# Tuning a minibinder against a PilT domain protein

The target is a PilT protein domain protein from Tetrasphaera.

Target sequence: MTDVVIDASALIELLLATEIGGAVGAELRRLECRVLHSPGHVVAEAVQGLRGIAMGQADLCGPCERAATHLSGLPMRLWDTRPLIARMWQLRANISAYDAAYPALAEVTALPLITTDRRLARAVLGSSRCEVLAL

Starting binder: GDEEMREIIKEGLQLVKEAKNAEEAGLLLWQILTSAPDEFLEYVGEEASEVAKEVNPESRERILHLLRIFLGPDFLKQ

Backbone model:
Amino acid sequence: MTDVVIDASALIELLLATEIGGAVGAELRRLECRVLHSPGHVVAEAVQGLRGIAMGQADLCGPCERAATHLSGLPMRLWDTRPLIARMWQLRANISAYDAAYPALAEVTALPLITTDRRLARAVLGSSRCEVLAL
Amino acid sequence: GDEEMREIIKEGLQLVKEAKNAEEAGLLLWQILTSAPDEFLEYVGEEASEVAKEVNPESRERILHLLRIFLGPDFLKQ
């Protein structure tokens, strides 16, 4: 049984139950994941991503609204990033501060990072020893 | 064996049915959905769908959303 750190990209796919979201769900089942861990800003990132999808395609507004409604009901632990500042700063050459919180949290918790963002996955694999589950 | 696993799943789903609110129902169902062996997922989905018919609308919506996440939208067409 292994919890995970999840970023907004994977969280959105999961919430929308996309094909890629199904792969995220399969990993959560394989790990018997009980809690999704994220920096606190994941919520704003996820809602912003859903907003962008809904504004770009009107037929997806309903699904995105439902996904946003269900976000608060997921078993999530949201972490204060202030203890992560030093590590985020060390990663600054290749990873933005918003993104760096994810590998920093994964390192401190010794949890794998689940992401569907291939650019983030590549940057993390080059800069951090945390396990990355890139989908 | 299989019969024991089905009984464990039914007991867990009874707790989902008796949950105090949608949040508790959702957390309990999440644990069932992430811990059940793959060969029992269809059974979980079928039984949880029946539970959804017997609970308040907010809990129902939470249950159905979780089923969509883990079993896909086509499962719910039954």

Every structure and binding effect described here is predicted by computation, not measured.

## Step 1

Q: The starting binder is our first template. Its Arg62 only grazes the target's His70 and Gly73. What does glutamine in place of Arg62 do?

A: The predicted effect is neutral, and the template stays. Gln62 hydrogen-bonds to target His70 and the Gly73 backbone, while binder Glu61 loses touch with His70. The gains and loss may cancel.

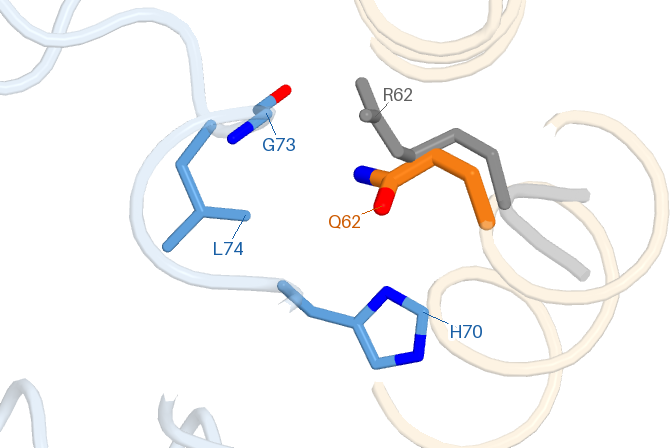
Glutamine in place of Arg62 near target His70, Gly73 and Leu74, with old side chains gray, new ones orange and target residues blue. The close-ups each come from a single predicted structure, whose polar contacts are dashed; the text follows the consensus of the predictions, so the two can differ.

## Step 2

Q: Binder Leu41 rests against target Arg29, and Phe70 against Gly25 and Arg29. What happens with tyrosine in place of Leu41 and isoleucine in place of Phe70?

A: The pair is expected to reduce affinity greatly and is dropped. The binder shifts: Tyr41 finds no lasting contact, Ile70 keeps only Arg29, and binder Ala36 loses its backbone hydrogen bond to that arginine. Either mutation could be disturbing the fit around Arg29.

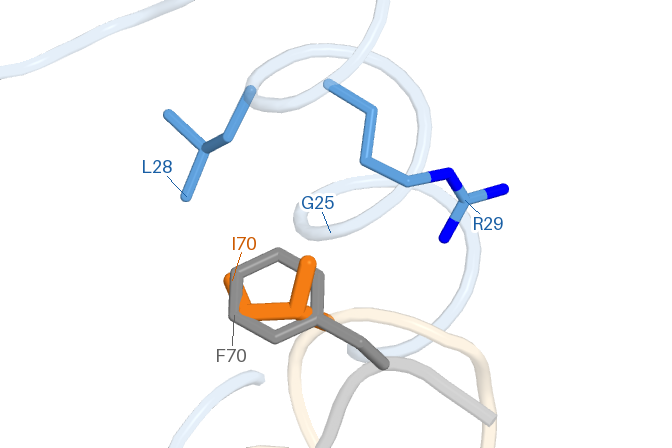
Isoleucine in place of Phe70, with target Gly25, Leu28 and Arg29.

## Step 3

Q: The backbone of binder Leu33 hydrogen-bonds to target Arg29. Binder His65 lies against target Leu15 and His70 and bonds to the Leu15 backbone. How do glutamine in place of Leu33 and methionine in place of His65 fare?

A: They come out level in the prediction and are not kept. Gln33 retains the backbone bond, which needs no particular side chain. Met65 leaves Leu15 and lies along target His70, Gly73 and Leu74, perhaps making up in nonpolar contact for the lost hydrogen bond.

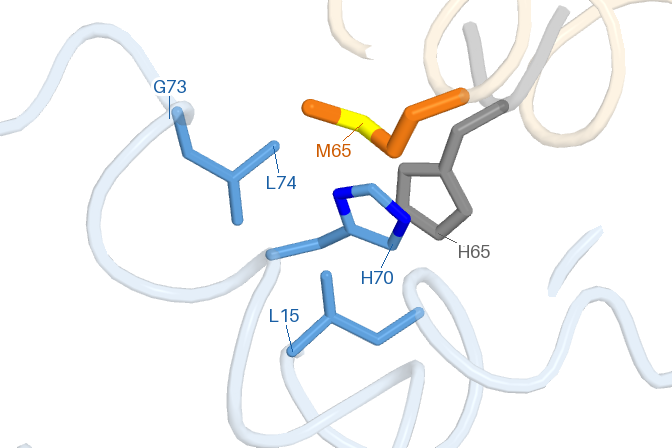
Methionine in place of His65, with target Leu15, His70, Gly73 and Leu74.

## Step 4

Q: Binder His65 holds target Leu15 and His70, and Ile69 touches target Leu14. What follows from isoleucine in place of His65 and phenylalanine in place of Ile69?

A: The predicted effect is strongly negative, so the template stands. Ile65 keeps only His70, while Phe69 spreads across target Leu14, Leu15 and Leu74. The ring may be too bulky, or isoleucine may be a poor substitute for histidine; this step cannot separate the two.

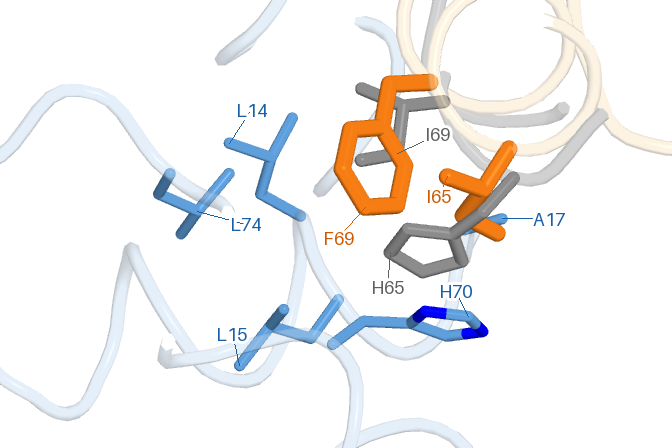
Phenylalanine in place of Ile69 and isoleucine in place of His65, with target Leu14, Leu15, Ala17, His70 and Leu74.

## Step 5

Q: Binder Trp30 sits among target Leu28, Leu36, Leu74 and Pro75 and hydrogen-bonds to the Cys33 backbone. What about phenylalanine in place of Trp30?

A: This mutation is expected to enhance affinity, and the variant becomes the template. Phe30 gives up Leu36 and the hydrogen bond, but its neighbors find new partners. Binder Leu27 reaches target Leu74, Gln31 bonds to the target's Arg34 backbone, and Thr34 trades target Glu32 for Leu28. The smaller ring probably lets this whole helix settle more snugly.

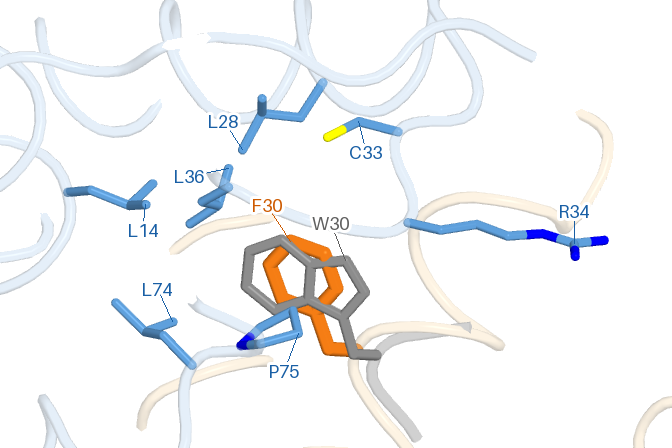
Phenylalanine in place of Trp30, with target Leu14, Leu28, Cys33, Arg34, Leu36, Leu74 and Pro75.

## Step 6

Q: Binder Leu66 brushes target Leu74, and Phe70 covers target Gly25 and Arg29. What comes of isoleucine in place of Leu66 and glutamine in place of Phe70?

A: The variant comes out far behind in the prediction and is discarded. It has no reliable binding pose. A flat ring suits the surface that a glycine leaves exposed, so losing it is a plausible cause, though Ile66 may contribute.

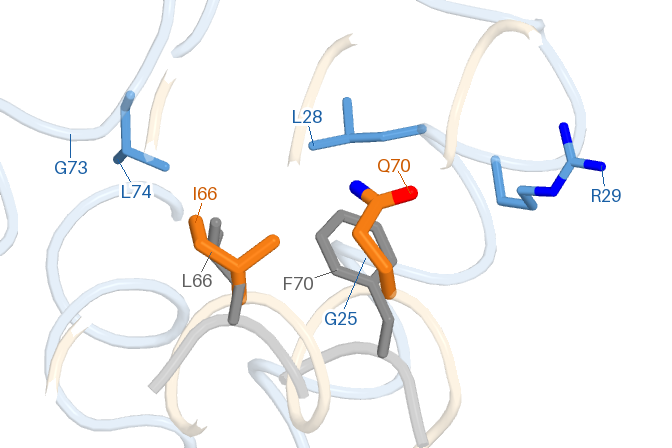
Glutamine in place of Phe70 and isoleucine in place of Leu66, with target Gly25, Leu28, Arg29, Gly73 and Leu74.

## Step 7

Q: Binder Phe30 nestles against target Leu28, Leu74 and Pro75. What is the effect of histidine in place of Phe30?

A: It is expected to reduce affinity sharply, and Phe30 stays. The binder can no longer be placed with confidence. Histidine is also a flat ring, but its polar nitrogens are likely costly to bury among leucines and proline.

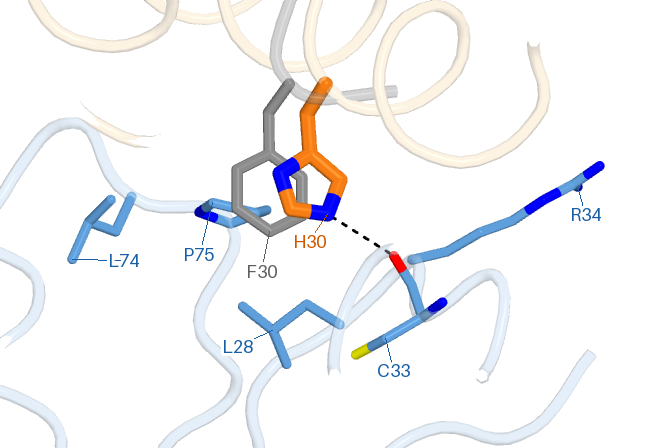
Histidine in place of Phe30, with target Leu28, Cys33, Arg34, Leu74 and Pro75.

## Step 8

Q: Target Arg29 forms a hydrogen bond with the backbone of binder Ala36 and a salt bridge with Asp38. How does tyrosine in place of both Ala36 and Asp38 turn out?

A: The predicted effect is negative, and both mutations are left out. The backbone bond survives, but Tyr38 hardly reaches Arg29. Losing the charge pair is the likeliest cost, although the bulk of Tyr36 could matter too.

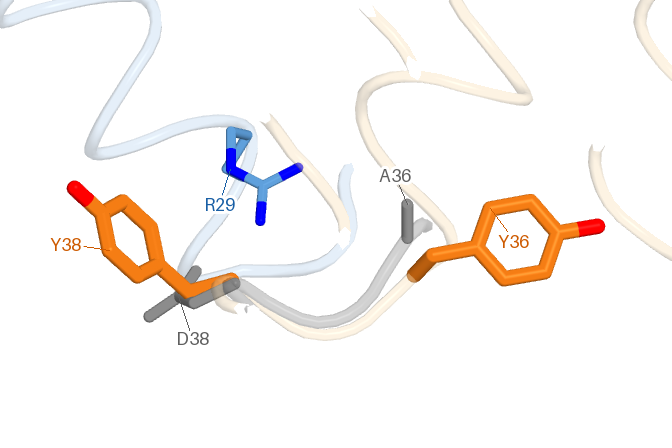
Tyrosines in place of Ala36 and Asp38, with target Arg29.

## Step 9

Q: Binder Gln31 leans on target Arg34 and bonds to its backbone, while Arg68 touches target Ala17. What happens with alanine in place of Gln31 and glutamine in place of Arg68?

A: The pair comes out behind in the prediction and is set aside. Gln68 gains a hydrogen bond to target Arg66, but Ala31 scarcely meets Arg34. Binder Phe30 also loses target Leu28, and Arg62 loses its bonds to target Thr69 and Ser72. These scattered losses probably outweigh the gain.

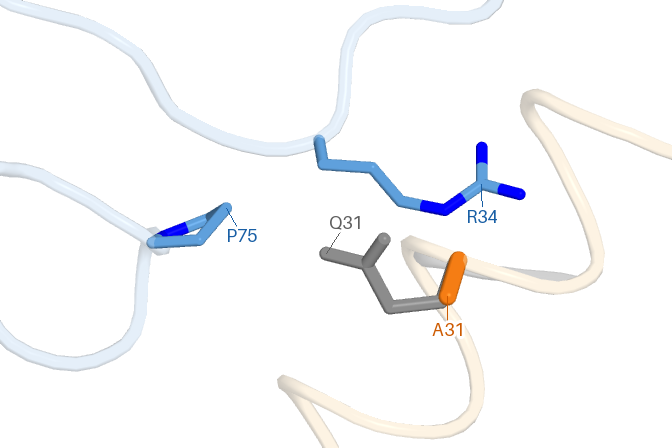
Alanine in place of Gln31, with target Arg34 and Pro75.

## Step 10

Q: Binder Ile69 contacts target Leu14 and Ala17. What does threonine in place of Ile69 do?

A: It is expected to reduce affinity, so the template is unchanged. Thr69 merely skims target Leu14, Ala17, Gly21 and Gly22. Threonine is branched like isoleucine, but its hydroxyl is probably ill suited to this nonpolar patch.

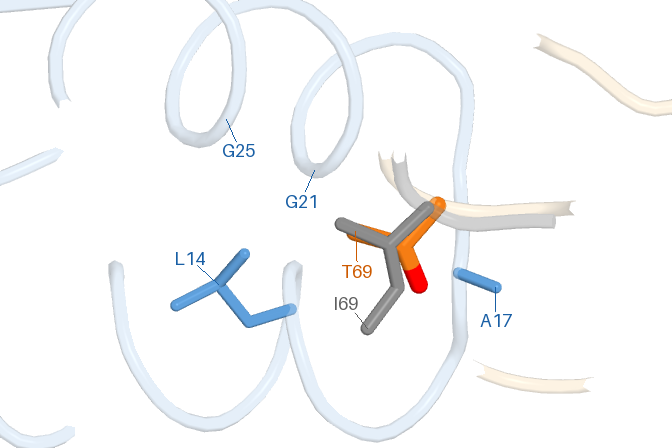
Threonine in place of Ile69, with target Leu14, Ala17, Gly21 and Gly25.

## Step 11

Q: Binder Gln14 has no stable target contact, and Phe30 meets target Leu28, Leu74 and Pro75. What about glutamate in place of Gln14 and tryptophan in place of Phe30?

A: The predicted effect is negative, and neither is adopted. Glu14 stays clear of the target. Trp30 regains target Leu36 and the Cys33 bond, but binder Leu27 loses target Leu74 and Gln31 loses Arg34. This mirrors step 5, pointing to tryptophan as the likely cause.

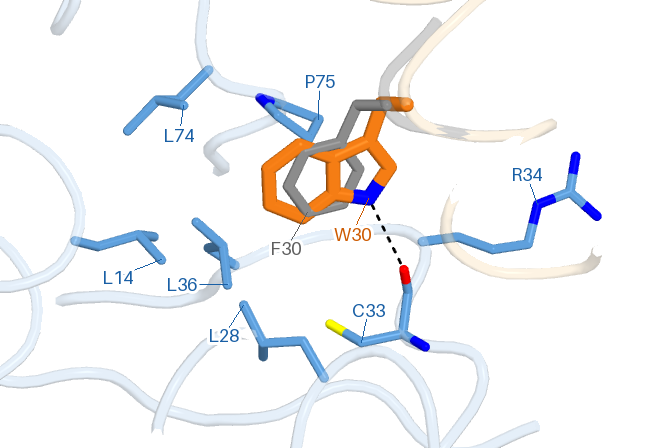
Tryptophan in place of Phe30, with target Leu14, Leu28, Cys33, Arg34, Leu36, Leu74 and Pro75.

## Step 12

Q: Binder Leu41 flanks target Arg29. In this template, Arg62 rests on target His70 and bonds to Ser72 and the Thr69 backbone. How do alanine in place of Leu41 and leucine in place of Arg62 fare?

A: They come out far behind in the prediction and are dropped. Ala41 barely reaches Arg29, Leu62 touches target His70 and Gly73 but cannot replace the hydrogen bonds, and binder Gln31 loses Arg34. Lost packing and lost polar contacts may both contribute.

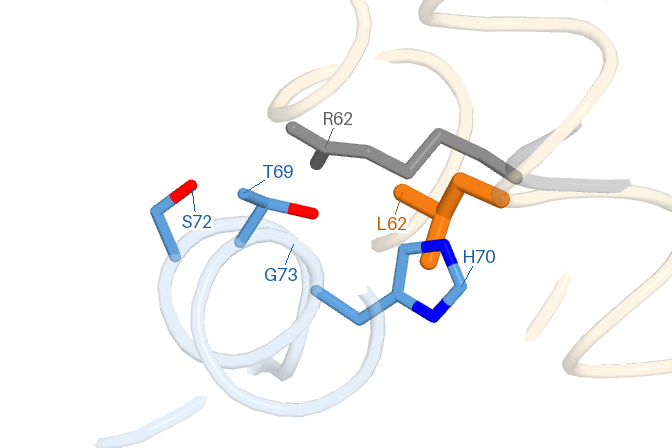
Leucine in place of Arg62, with target Thr69, His70, Ser72 and Gly73.

## Step 13

Q: Binder Ile69 still sits against target Leu14 and Ala17. What follows from histidine in place of Ile69?

A: The predicted effect is strongly negative, and the template holds. No dependable pose emerges. Histidine brings both polarity and a wide ring to a spot that seems to want a compact hydrocarbon.

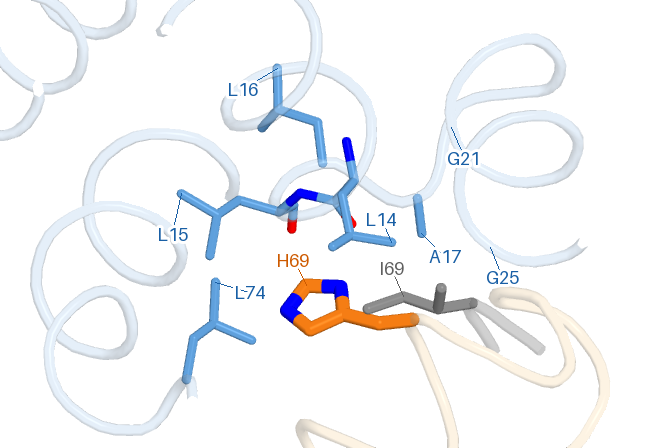
Histidine in place of Ile69, with target Leu14, Leu15, Leu16, Ala17, Gly21, Gly25 and Leu74.

## Step 14

Q: Binder Gln31 lies along target Arg34 and bonds to its backbone. What comes of histidine in place of Gln31?

A: Affinity is expected to stay about the same, so Gln31 remains. His31 makes its own hydrogen bond to Arg34, suggesting that another polar side chain can do this job.

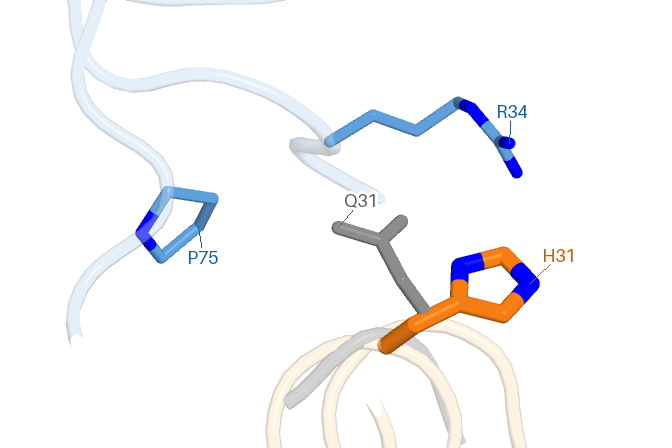
Histidine in place of Gln31, with target Arg34 and Pro75.

## Step 15

Q: Binder Thr34 touches target Leu28 and bonds to the Cys33 backbone, while Ile69 meets target Leu14 and Ala17. What happens with valine in place of both Thr34 and Ile69?

A: The pair comes out ahead in the prediction, and both mutations enter the template. Val34 keeps Leu28 without the hydrogen bond, Val69 keeps both partners, and binder Leu27 gains target Gly73. A methyl may suit Leu28 better than a hydroxyl does, or the shorter Val69 may fit more easily; neither mutation is tested alone.

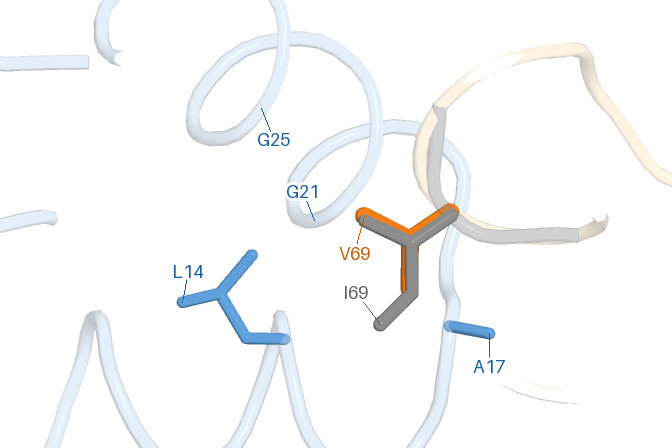
Valine in place of Ile69, with target Leu14, Ala17, Gly21 and Gly25.

## Step 16

Q: Binder Leu15 makes no lasting contact with the target, while Gln31 holds target Arg34. What about lysine in place of Leu15 and asparagine in place of Gln31?

A: The predicted effect is negligible, and the template stays. Lys15 remains outside the interface. Asn31 still hydrogen-bonds to Arg34, which probably explains why the shorter amide is tolerated.

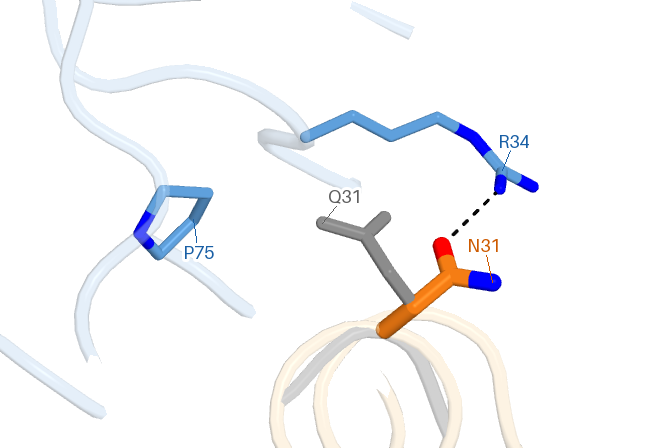
Asparagine in place of Gln31, with target Arg34 and Pro75.

## Step 17

Q: Binder Glu47 has no regular target partner, and Arg62 engages target Thr69, His70 and Ser72. How do valine in place of Glu47 and lysine in place of Arg62 turn out?

A: They come out even in the prediction and are not carried forward. Val47 finds no partner either. Lys62 keeps the bonds to Thr69 and Ser72 and trades His70 for target Gly73, so one long hydrogen-bond donor apparently substitutes for another.

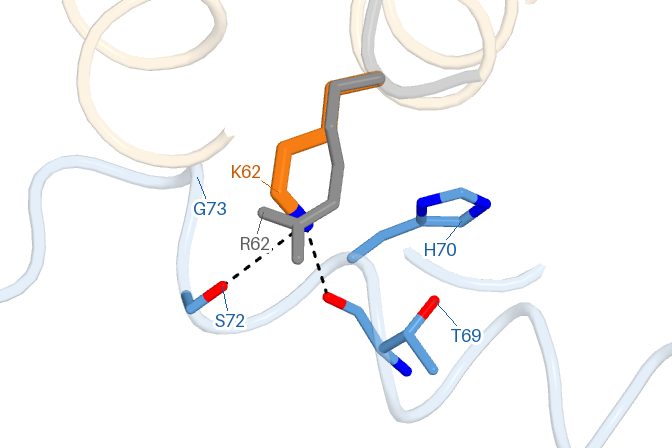
Lysine in place of Arg62, with target Thr69, His70, Ser72 and Gly73.

## Step 18

Q: Binder Asp38 pairs with target Arg29, and Val69 touches target Leu14 and Ala17. What do asparagine in place of Asp38 and histidine in place of Val69 do?

A: They are expected to reduce affinity severely and are discarded. The binder's position becomes uncertain. His69 alone had that effect in step 13, so it may be enough here, leaving the cost of neutralizing Asp38 unknown.

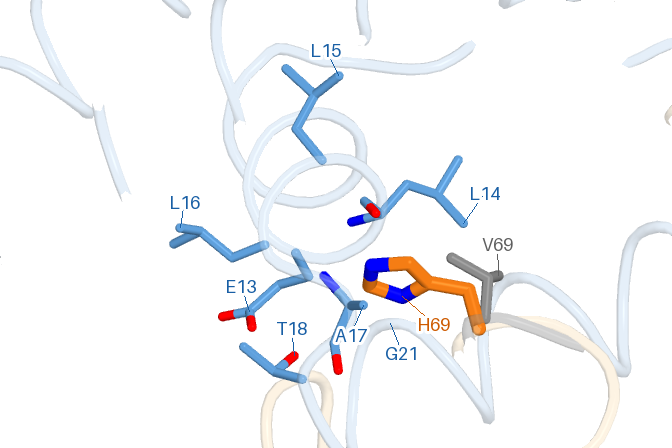
Histidine in place of Val69, laid onto the earlier design's pose, with target Glu13, Leu14, Leu15, Leu16, Ala17, Thr18 and Gly21.

## Step 19

Q: Binder Gly26 just brushes target Gly73, and Arg68 only lightly touches target Ala17 and His70. What follows from leucine in place of Gly26 and alanine in place of Arg68?

A: The predicted effect is strongly negative, and the template is kept. No trustworthy pose is found. Such faint contacts explain little, though leucine may lack room where glycine sat.

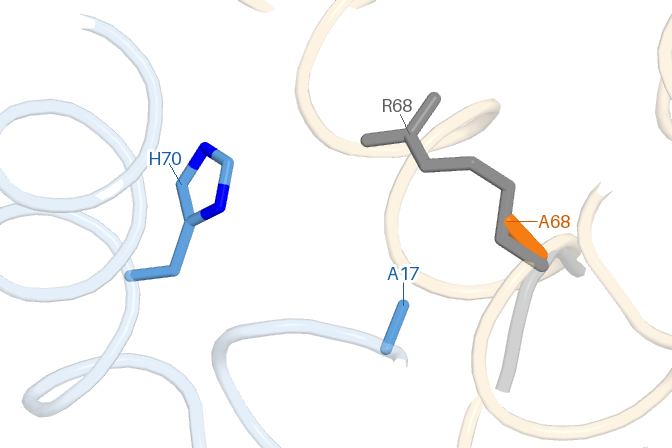
Alanine in place of Arg68, with target Ala17 and His70.

## What the target wants

The best design carries Phe30 from step 5 and Val34 and Val69 from step 15. It comes out far ahead of the starting binder in the prediction, with a confidently modelled interface.

Final binder: GDEEMREIIKEGLQLVKEAKNAEEAGLLLFQILVSAPDEFLEYVGEEASEVAKEVNPESRERILHLLRVFLGPDFLKQ

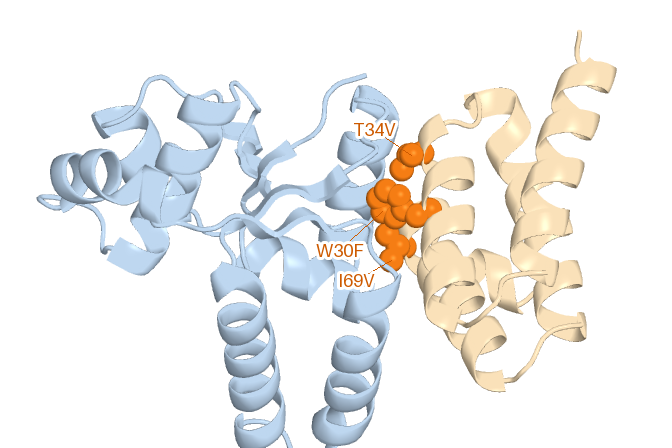
The final complex, with the target pale blue, the binder pale orange and the side chains that differ from the start as orange spheres.

The predictions favor well-fitted nonpolar side chains on the binder's second and fourth helices. Phenylalanine at position 30 suits the target's Leu28, Leu74 and Pro75 better than tryptophan or histidine, with binder Leu27 and Val34 packing alongside. Position 69, facing target Leu14 and Ala17, does best with valine or isoleucine.

Around target Arg29, the predictions favor keeping the binder's negative Asp38, nonpolar Leu41 and aromatic Phe70, along with backbone bonds from positions 33 and 36. That evidence is less direct, since these positions change only in paired mutations.

The polar contacts allow more choice. Glutamine, histidine or asparagine at binder position 31 can bond to target Arg34, and arginine, lysine or glutamine serves at position 62 near target His70. Position 65 accepts histidine or, in one paired test, methionine.

The predictions argue against polar side chains at positions 30 and 69, and suggest caution with added bulk at 26, 41 and 69. A larger side chain or an extra hydrogen bond appears worthwhile only if its neighbors still fit.